The binder covers a patch of a DUF1659 domain-containing protein from a Bacillota bacterium, where a helix lies beside a β-sheet. Nonpolar side chains fill the middle of this patch, and charged loops border it. The binder is a 76-residue miniprotein. Every structure and binding effect described here was computed, not measured.

Target: MALSKETIGSRLVLVVQTGTDGDGKPILRSTSFSRVDTTALDENVHAVALAMAELQEHTLVAVRRVDDHKLSDV

Starting binder: STKDSLIATLKAISDNKVILDIGGNKLELFKDPDESLPTIAEEIAAFVAGLGSPLRVYVELDKDGKTLTIIMERVQ

The two are predicted to dock like this:
């Protein structure tokens, strides 16, 4: 195996709609949690994201998980 | 403040597993051992500051002192 891939970071992003602008377009806000364990299951990330969204009054538009990967010769 | 208290707690733990618990939903967090300022506490504080309603944030340490759980719940 000449190439390996290591996940070195994981970030949860909650996207909520906080309002509507003068043109009728949604105003979005993102809140990030950049220290999610890279081995955490997507099911747990999603469940916590929904639970976090229920703590606030804005409509949840999206739950994103963004992973950072390091590629290395081995 | 809540932010300052969380930062102080997270700085004191270098080897502990950190879990975020919201309504029984648990998520493992990663604390970078080289981190000079605990990012976890700053991001939680930013989330709390954006809320329109009161929220209780507190921490529990397990009986062997190895797992720190950060708990968020609505104030009733």
């Amino acid at each position: 195996m000449a190439l390996s891939k290591e996940t070195i970071g994981s970030r949860l992003v909650l996207v909520v709609q906080t309002g509507t602008d003068g043109d009728g377009k949604p105003i979005l806000r993102s809140t990030s949690f950049s220290r999610v364990d890279t081995t955490a299951l997507d099911e747990n990330v999603h469940a916590v994201a929904l639970a976090m969204a229920e703590l606030q009054e804005h409509t949840l538009v999206a739950v994103r998980r963004v992973d950072d990967h390091k590629l290395s010769d081995v | 403040s809540t932010k300052d208290s969380l930062i102080a707690t997270l700085k004191a733990i270098s080897d502990n597993k950190v879990i975020l618990d919201i309504g029984g939903n648990k998520l493992e967090l990663f604390k970078d051992p080289d981190e000079s300022l605990p990012t976890i506490a700053e991001e939680i504080a930013a989330f709390v500051a954006g809320l329109g309603s009161p929220l209780r944030v507190y921490v529990e340490l397990d009986k062997d002192g190895k797992t720190l759980t950060i708990i968020m719940e609505r104030v009733q």

## Candidate 1: Leu20 and Phe30

The variant with Leu20→Met and Phe30→Trp showed essentially unchanged predicted binding. Binder Met20 settled against target Met52, which leucine had only grazed. Trp30 kept the backbone hydrogen bond to target Arg35 and also reached Thr38. The extra contact brought no clear benefit, and neither mutation was kept.

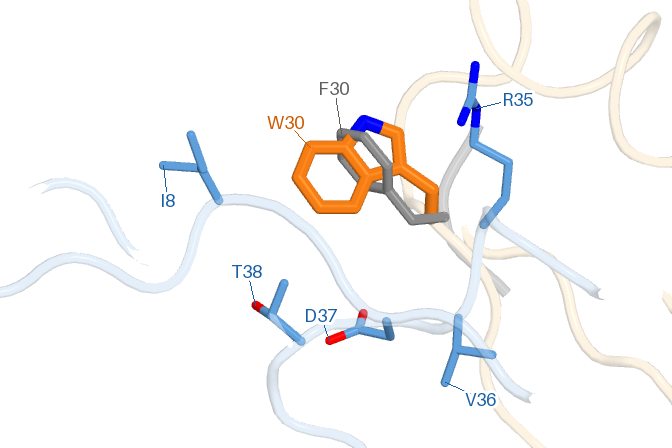
Phe30→Trp near target Arg35 and Thr38, with the old side chain gray, the new one orange and target residues blue. Each close-up shows one of several predicted models, with close polar atoms joined by dashes; some don't hold up in repeat predictions, and the text doesn't count them.

## Candidate 2: Leu27 and Glu28

Introducing Leu27→Ser and Glu28→Asn decreased the binder's predicted affinity. Leu27 had rested on target Val36, Asn44, Val45 and Val48, whereas serine made no steady contact. Asn28 lost the backbone hydrogen bond to target Asp37, which passed to binder Leu29 as the pose shifted. Binder Ile22 also left the target helix. Serine was probably too small and polar for this valine-rich spot.

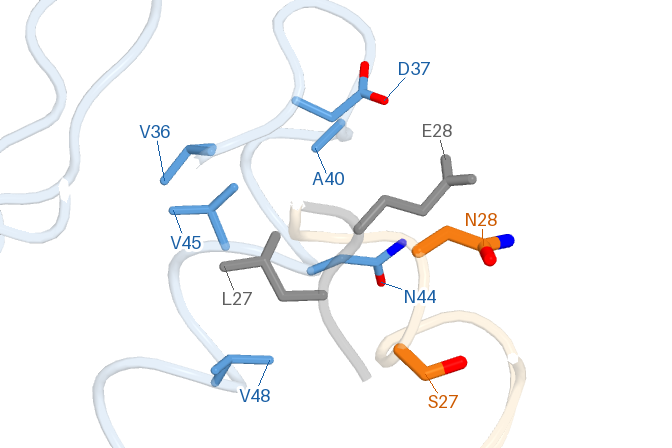
Leu27→Ser and Glu28→Asn beside target Asp37, Val45 and Val48.

## Candidate 3: Leu20 and Leu27

Leu20→Tyr with Leu27→Arg likely made a far looser binder than the starting design. No reliable bound structure emerged, so the new contacts are unknown. Arginine would put a charge among the target's valines, and tyrosine might crowd its Met52.

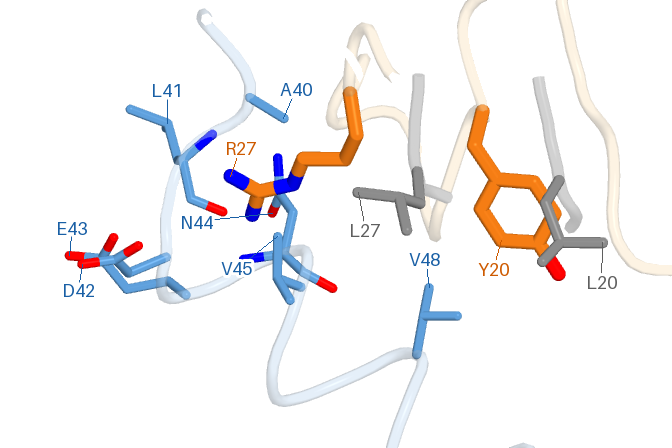
Leu27→Arg and Leu20→Tyr, laid onto the earlier pose, with target Asn44, Val45 and Val48.

## Candidate 4: Lys26 and Ile40

Carrying Lys26→Glu and Ile40→Val, the binder was predicted to be far stronger. Locally, little changed: position 26 still only brushed target Asn44 and Val48, and Val40 lay against target Arg35 as isoleucine had. Elsewhere, a few packing contacts disappeared, while binder Lys3 gained a backbone hydrogen bond and a salt bridge with target Glu54. That new anchor may explain the gain, though neither mutation can be singled out. This became the best design so far.

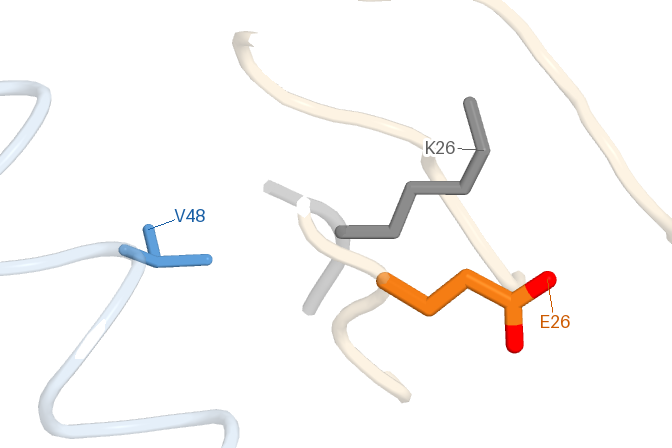
Lys26→Glu near target Val48.

## Candidate 5: Glu26 and Ile44

Glu26→Arg and Ile44→Val made the binder bind far worse in the model. Arg26 stayed at the fringe, but the shorter Val44 nearly lost touch with target Phe33, which isoleucine had packed against. Binder Lys3 also let go of target Glu54. Losing both the aromatic contact and that anchor plausibly accounts for the drop.

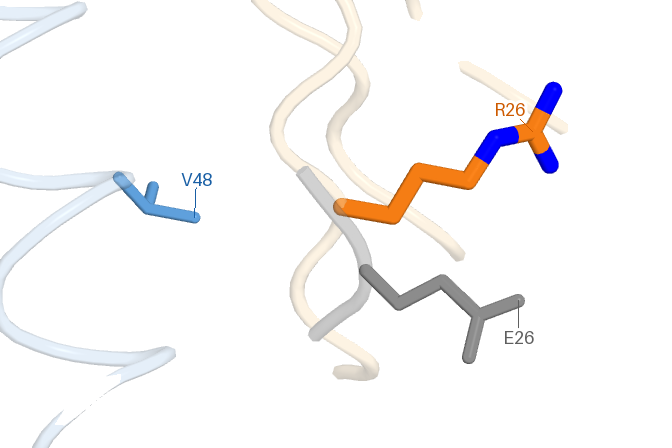
Glu26→Arg near target Val48.

## Candidate 6: Leu27 and Gly50

With Leu27→Tyr and Gly50→Leu, binding was expected to fall far below that of the best design so far. The model could not place this binder with confidence. Leu27 had fitted against target Val45 and Val48, and the backbone of Gly50 had hydrogen-bonded to target Arg29. Added bulk at either position may have prevented a close approach.

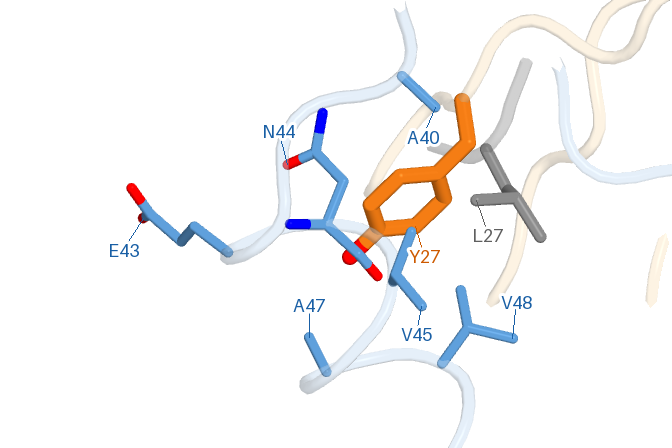
Leu27→Tyr, laid onto the earlier pose, near target Asn44, Val45 and Val48.

## Candidate 7: Lys3 and Arg74

The Lys3→Arg, Arg74→Ser variant showed about the same predicted binding. Arg3 preserved both bonds to target Glu54 and added contacts with Ala51 and Leu55. Ser74 gave up a salt bridge to target Glu57 but hydrogen-bonded to the backbone of target Leu55. Gains and losses may have cancelled, and the pair was set aside.

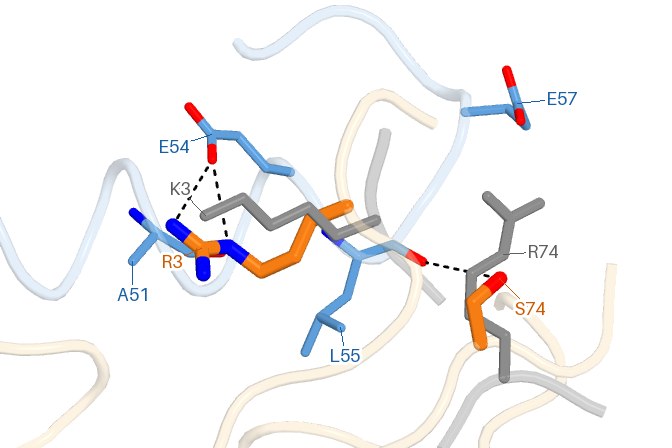
Lys3→Arg and Arg74→Ser around target Ala51, Glu54, Leu55 and Glu57.

## Candidate 8: Leu27 and Phe47

Introducing Leu27→Gln and Phe47→Met lowered the computed affinity. Gln27 still lay on target Val45 and Val48 and added a hydrogen bond to the backbone of Val45, but it placed a polar amide on a greasy surface. Met47 kept the ring's contacts with target Leu12, Leu14, Phe33 and Met52, yet no longer packed against Thr31 and Ser32. A flexible chain probably covers this broad patch less well than a flat ring.

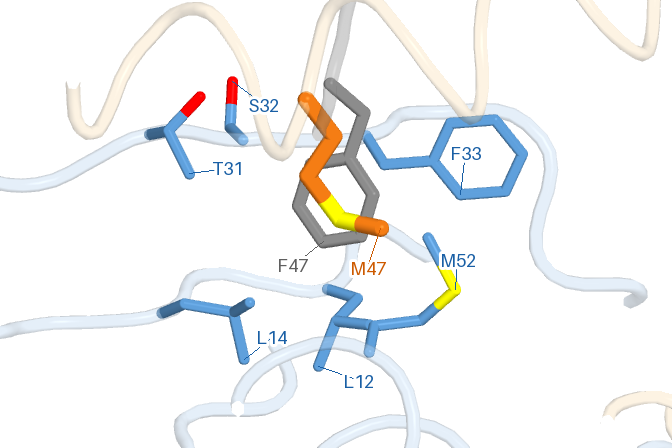
Phe47→Met among target Leu12, Leu14, Thr31, Ser32, Phe33 and Met52.

## Candidate 9: Glu28 and Arg74

Glu28→Leu with Arg74→Tyr likely left the binder neither tighter nor looser. Leu28 removed a negative charge beside target Asp37 and kept the backbone bond to it, but lost a hydrogen bond to Thr39. Binder Lys17 formed a salt bridge with Asp37, while Tyr74 kept only packing with target Glu57. One salt bridge was thus traded for another, and neither mutation was retained.

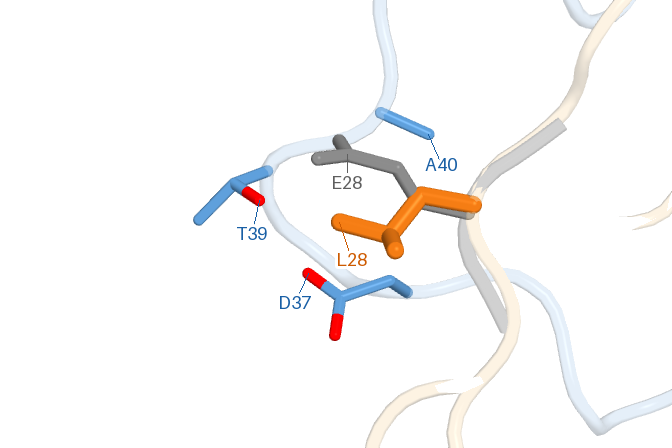
Glu28→Leu beside target Asp37, Thr39 and Ala40.

## Candidate 10: Ser1 and Asn16

Carrying Ser1→Lys and Asn16→Lys, the binder was probably weaker than the best design so far. Both positions sat near acidic target residues, yet neither lysine formed a salt bridge. Lys1 only skimmed Glu54, as serine had, and Lys16 lost a faint contact with Asp37. These small changes do not explain the decline.

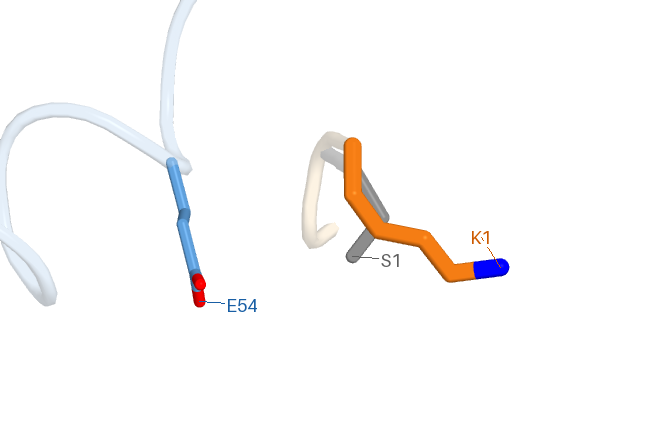
Ser1→Lys near target Glu54.

## Candidate 11: Leu6 and Asn25

Leu6→Val and Asn25→Val made no real difference to modelled binding. Val6 held on to target Leu55 but fell short of Ala51 and Met52. Val25 spread from target Ala47 onto Asn44 and Val48, while binder Lys3 lost its salt bridge. Better coverage at one end of the target helix may have offset losses at the other. The pair was not kept.

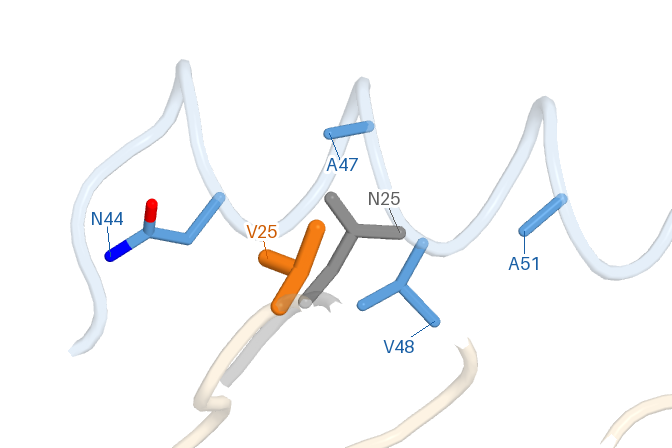
Asn25→Val against target Asn44, Ala47 and Val48.

## Candidate 12: Ile7 and Glu43

With Ile7→Glu and Glu43→Asp, binding was expected to increase. Position 7 had no steady target contact before or after. The shorter Asp43 kept the salt bridge to target Arg35 and now packed against that residue and Phe33, while binder Leu51 gained a backbone hydrogen bond to target Arg29. A snugger fit along the sheet is plausible, though Glu7 may have helped indirectly. This became the best design so far.

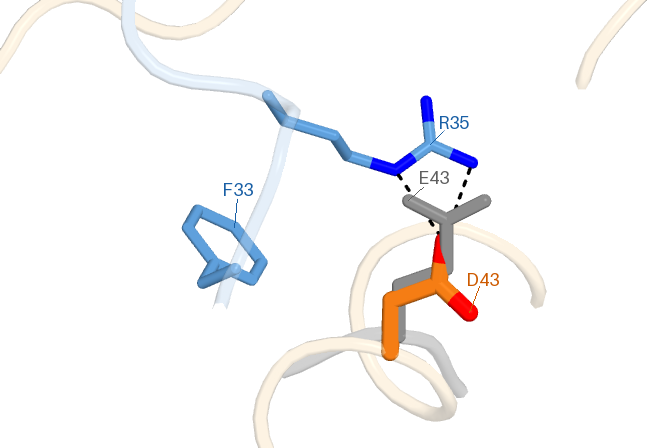
Glu43→Asp beside target Phe33 and Arg35.

## Candidate 13: Ile44 and Leu51

The variant with Ile44→Val and Leu51→Phe showed poorer predicted binding. Val44 still touched target Phe33, and Phe51 met the same target residues as leucine, including Leu14, Val16, Thr31 and Gln56. However, binder Asp43 slipped off Phe33, and binder Phe47 lost its backbone hydrogen bond to Thr31. The size changes may have unsettled the binder's helix on the sheet.

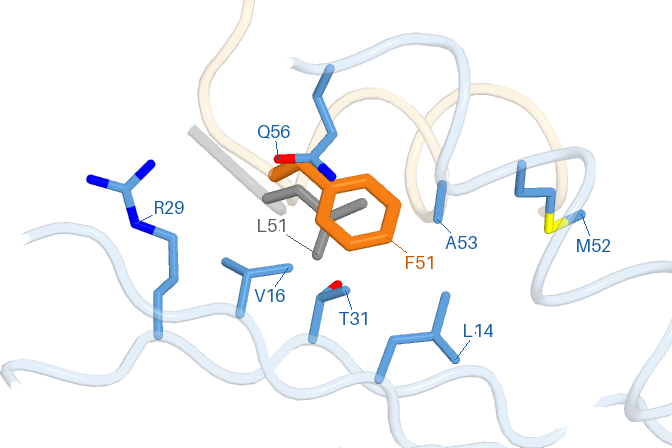
Leu51→Phe among target Leu14, Val16, Thr31 and Gln56.

## Candidate 14: Glu26 and Asp43

Introducing Glu26→Lys and Asp43→Glu, both returns to starting residues, left predicted affinity roughly unchanged. Lys26 remained peripheral, and Glu43 kept the salt bridge to target Arg35 while losing contact with Phe33. This cautions against crediting Glu26 or Asp43 alone for the earlier gains. The best design so far retained both.

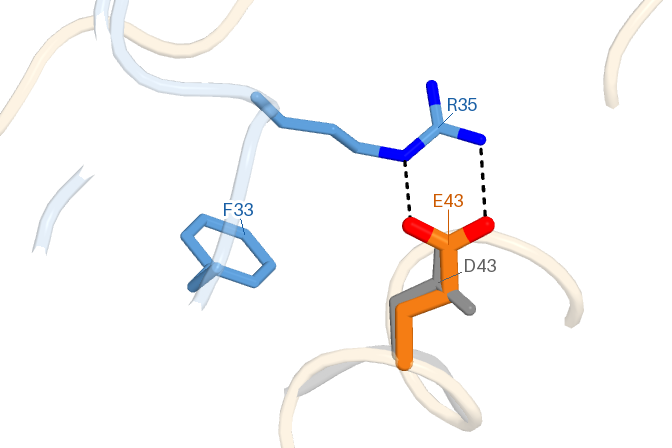
Asp43→Glu beside target Phe33 and Arg35.

## Candidate 15: Ser1 and Glu28

Ser1→Asn with Glu28→Lys likely made a looser binder. Asn1 stayed marginal near target Glu54. Lys28 kept the backbone bond to target Asp37 and reached Ala40, but formed no salt bridge despite its opposite charge. Binder Ile22 moved from target Ala51 and Met52 to Val48, and this repacking may have outweighed any relief of charge repulsion.

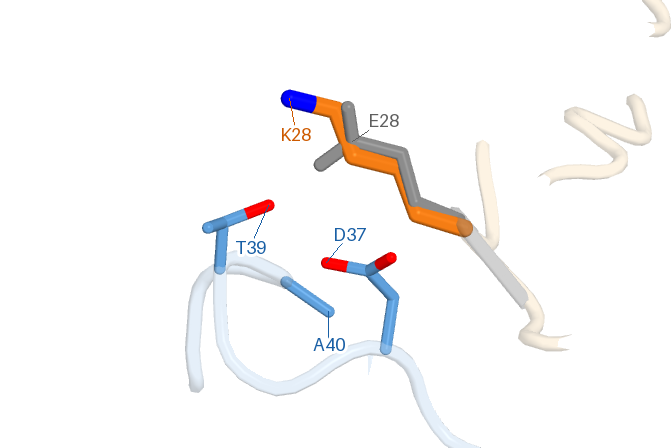
Glu28→Lys near target Asp37, Thr39 and Ala40.

## Candidate 16: Val48 and Leu51

Carrying Val48→Tyr and Leu51→Phe, the binder was probably weaker. Tyr48 kept valine's contacts with target Met52 and Leu55 and added a hydrogen bond to the backbone of Met52. Phe51 again found no new partners. Meanwhile binder Phe47 lost contact with target Leu12, suggesting that two more rings crowded an already filled surface.

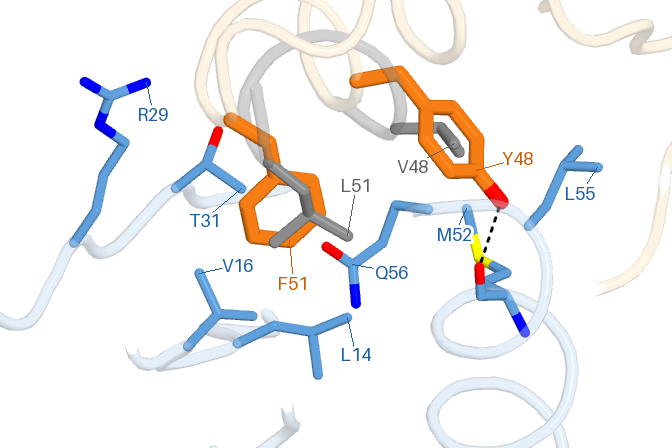
Leu51→Phe and Val48→Tyr near target Leu14, Val16, Met52 and Leu55.

## What this target wants

The best design overall was candidate 12, carrying Ile7→Glu, Lys26→Glu, Ile40→Val and Glu43→Asp. It was predicted to bind far better than the start, with a confidently modelled interface.

Final binder: STKDSLEATLKAISDNKVILDIGGNELELFKDPDESLPTVAEDIAAFVAGLGSPLRVYVELDKDGKTLTIIMERVQ

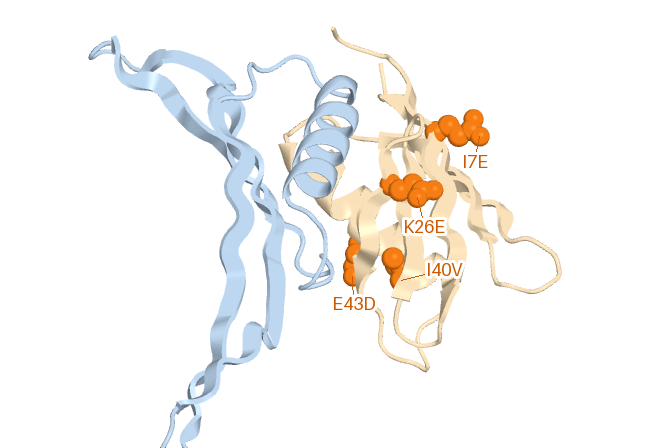
The final complex, with the target pale blue, the binder pale orange and side chains that differ from the start as orange spheres.

Because mutations came in pairs, preferences at single positions remain inferences. The predictions favor a well-fitted nonpolar core: binder Phe47 spanning the target's sheet and Met52, Ile44 on target Phe33, Val48 on target Met52 and Leu55, and Leu51 on target Leu14 and Val16. On the target helix, they favor binder Ile22 against Ala51 and Met52, and especially Leu27 against Val45 and Val48.

At the rim, they favor an acid at binder position 43 for target Arg35 and a positive side chain at position 3 for target Glu54. Binder positions 28 and 30 supply backbone hydrogen bonds to target Asp37 and Arg35, and these survived several side-chain changes. Position 74 also appeared tolerant.

The predictions argue against polar or bulky replacements for binder Leu27, shortening Ile44, trading Phe47 for methionine, enlarging Leu51, and adding lysines merely because a target acid lies nearby.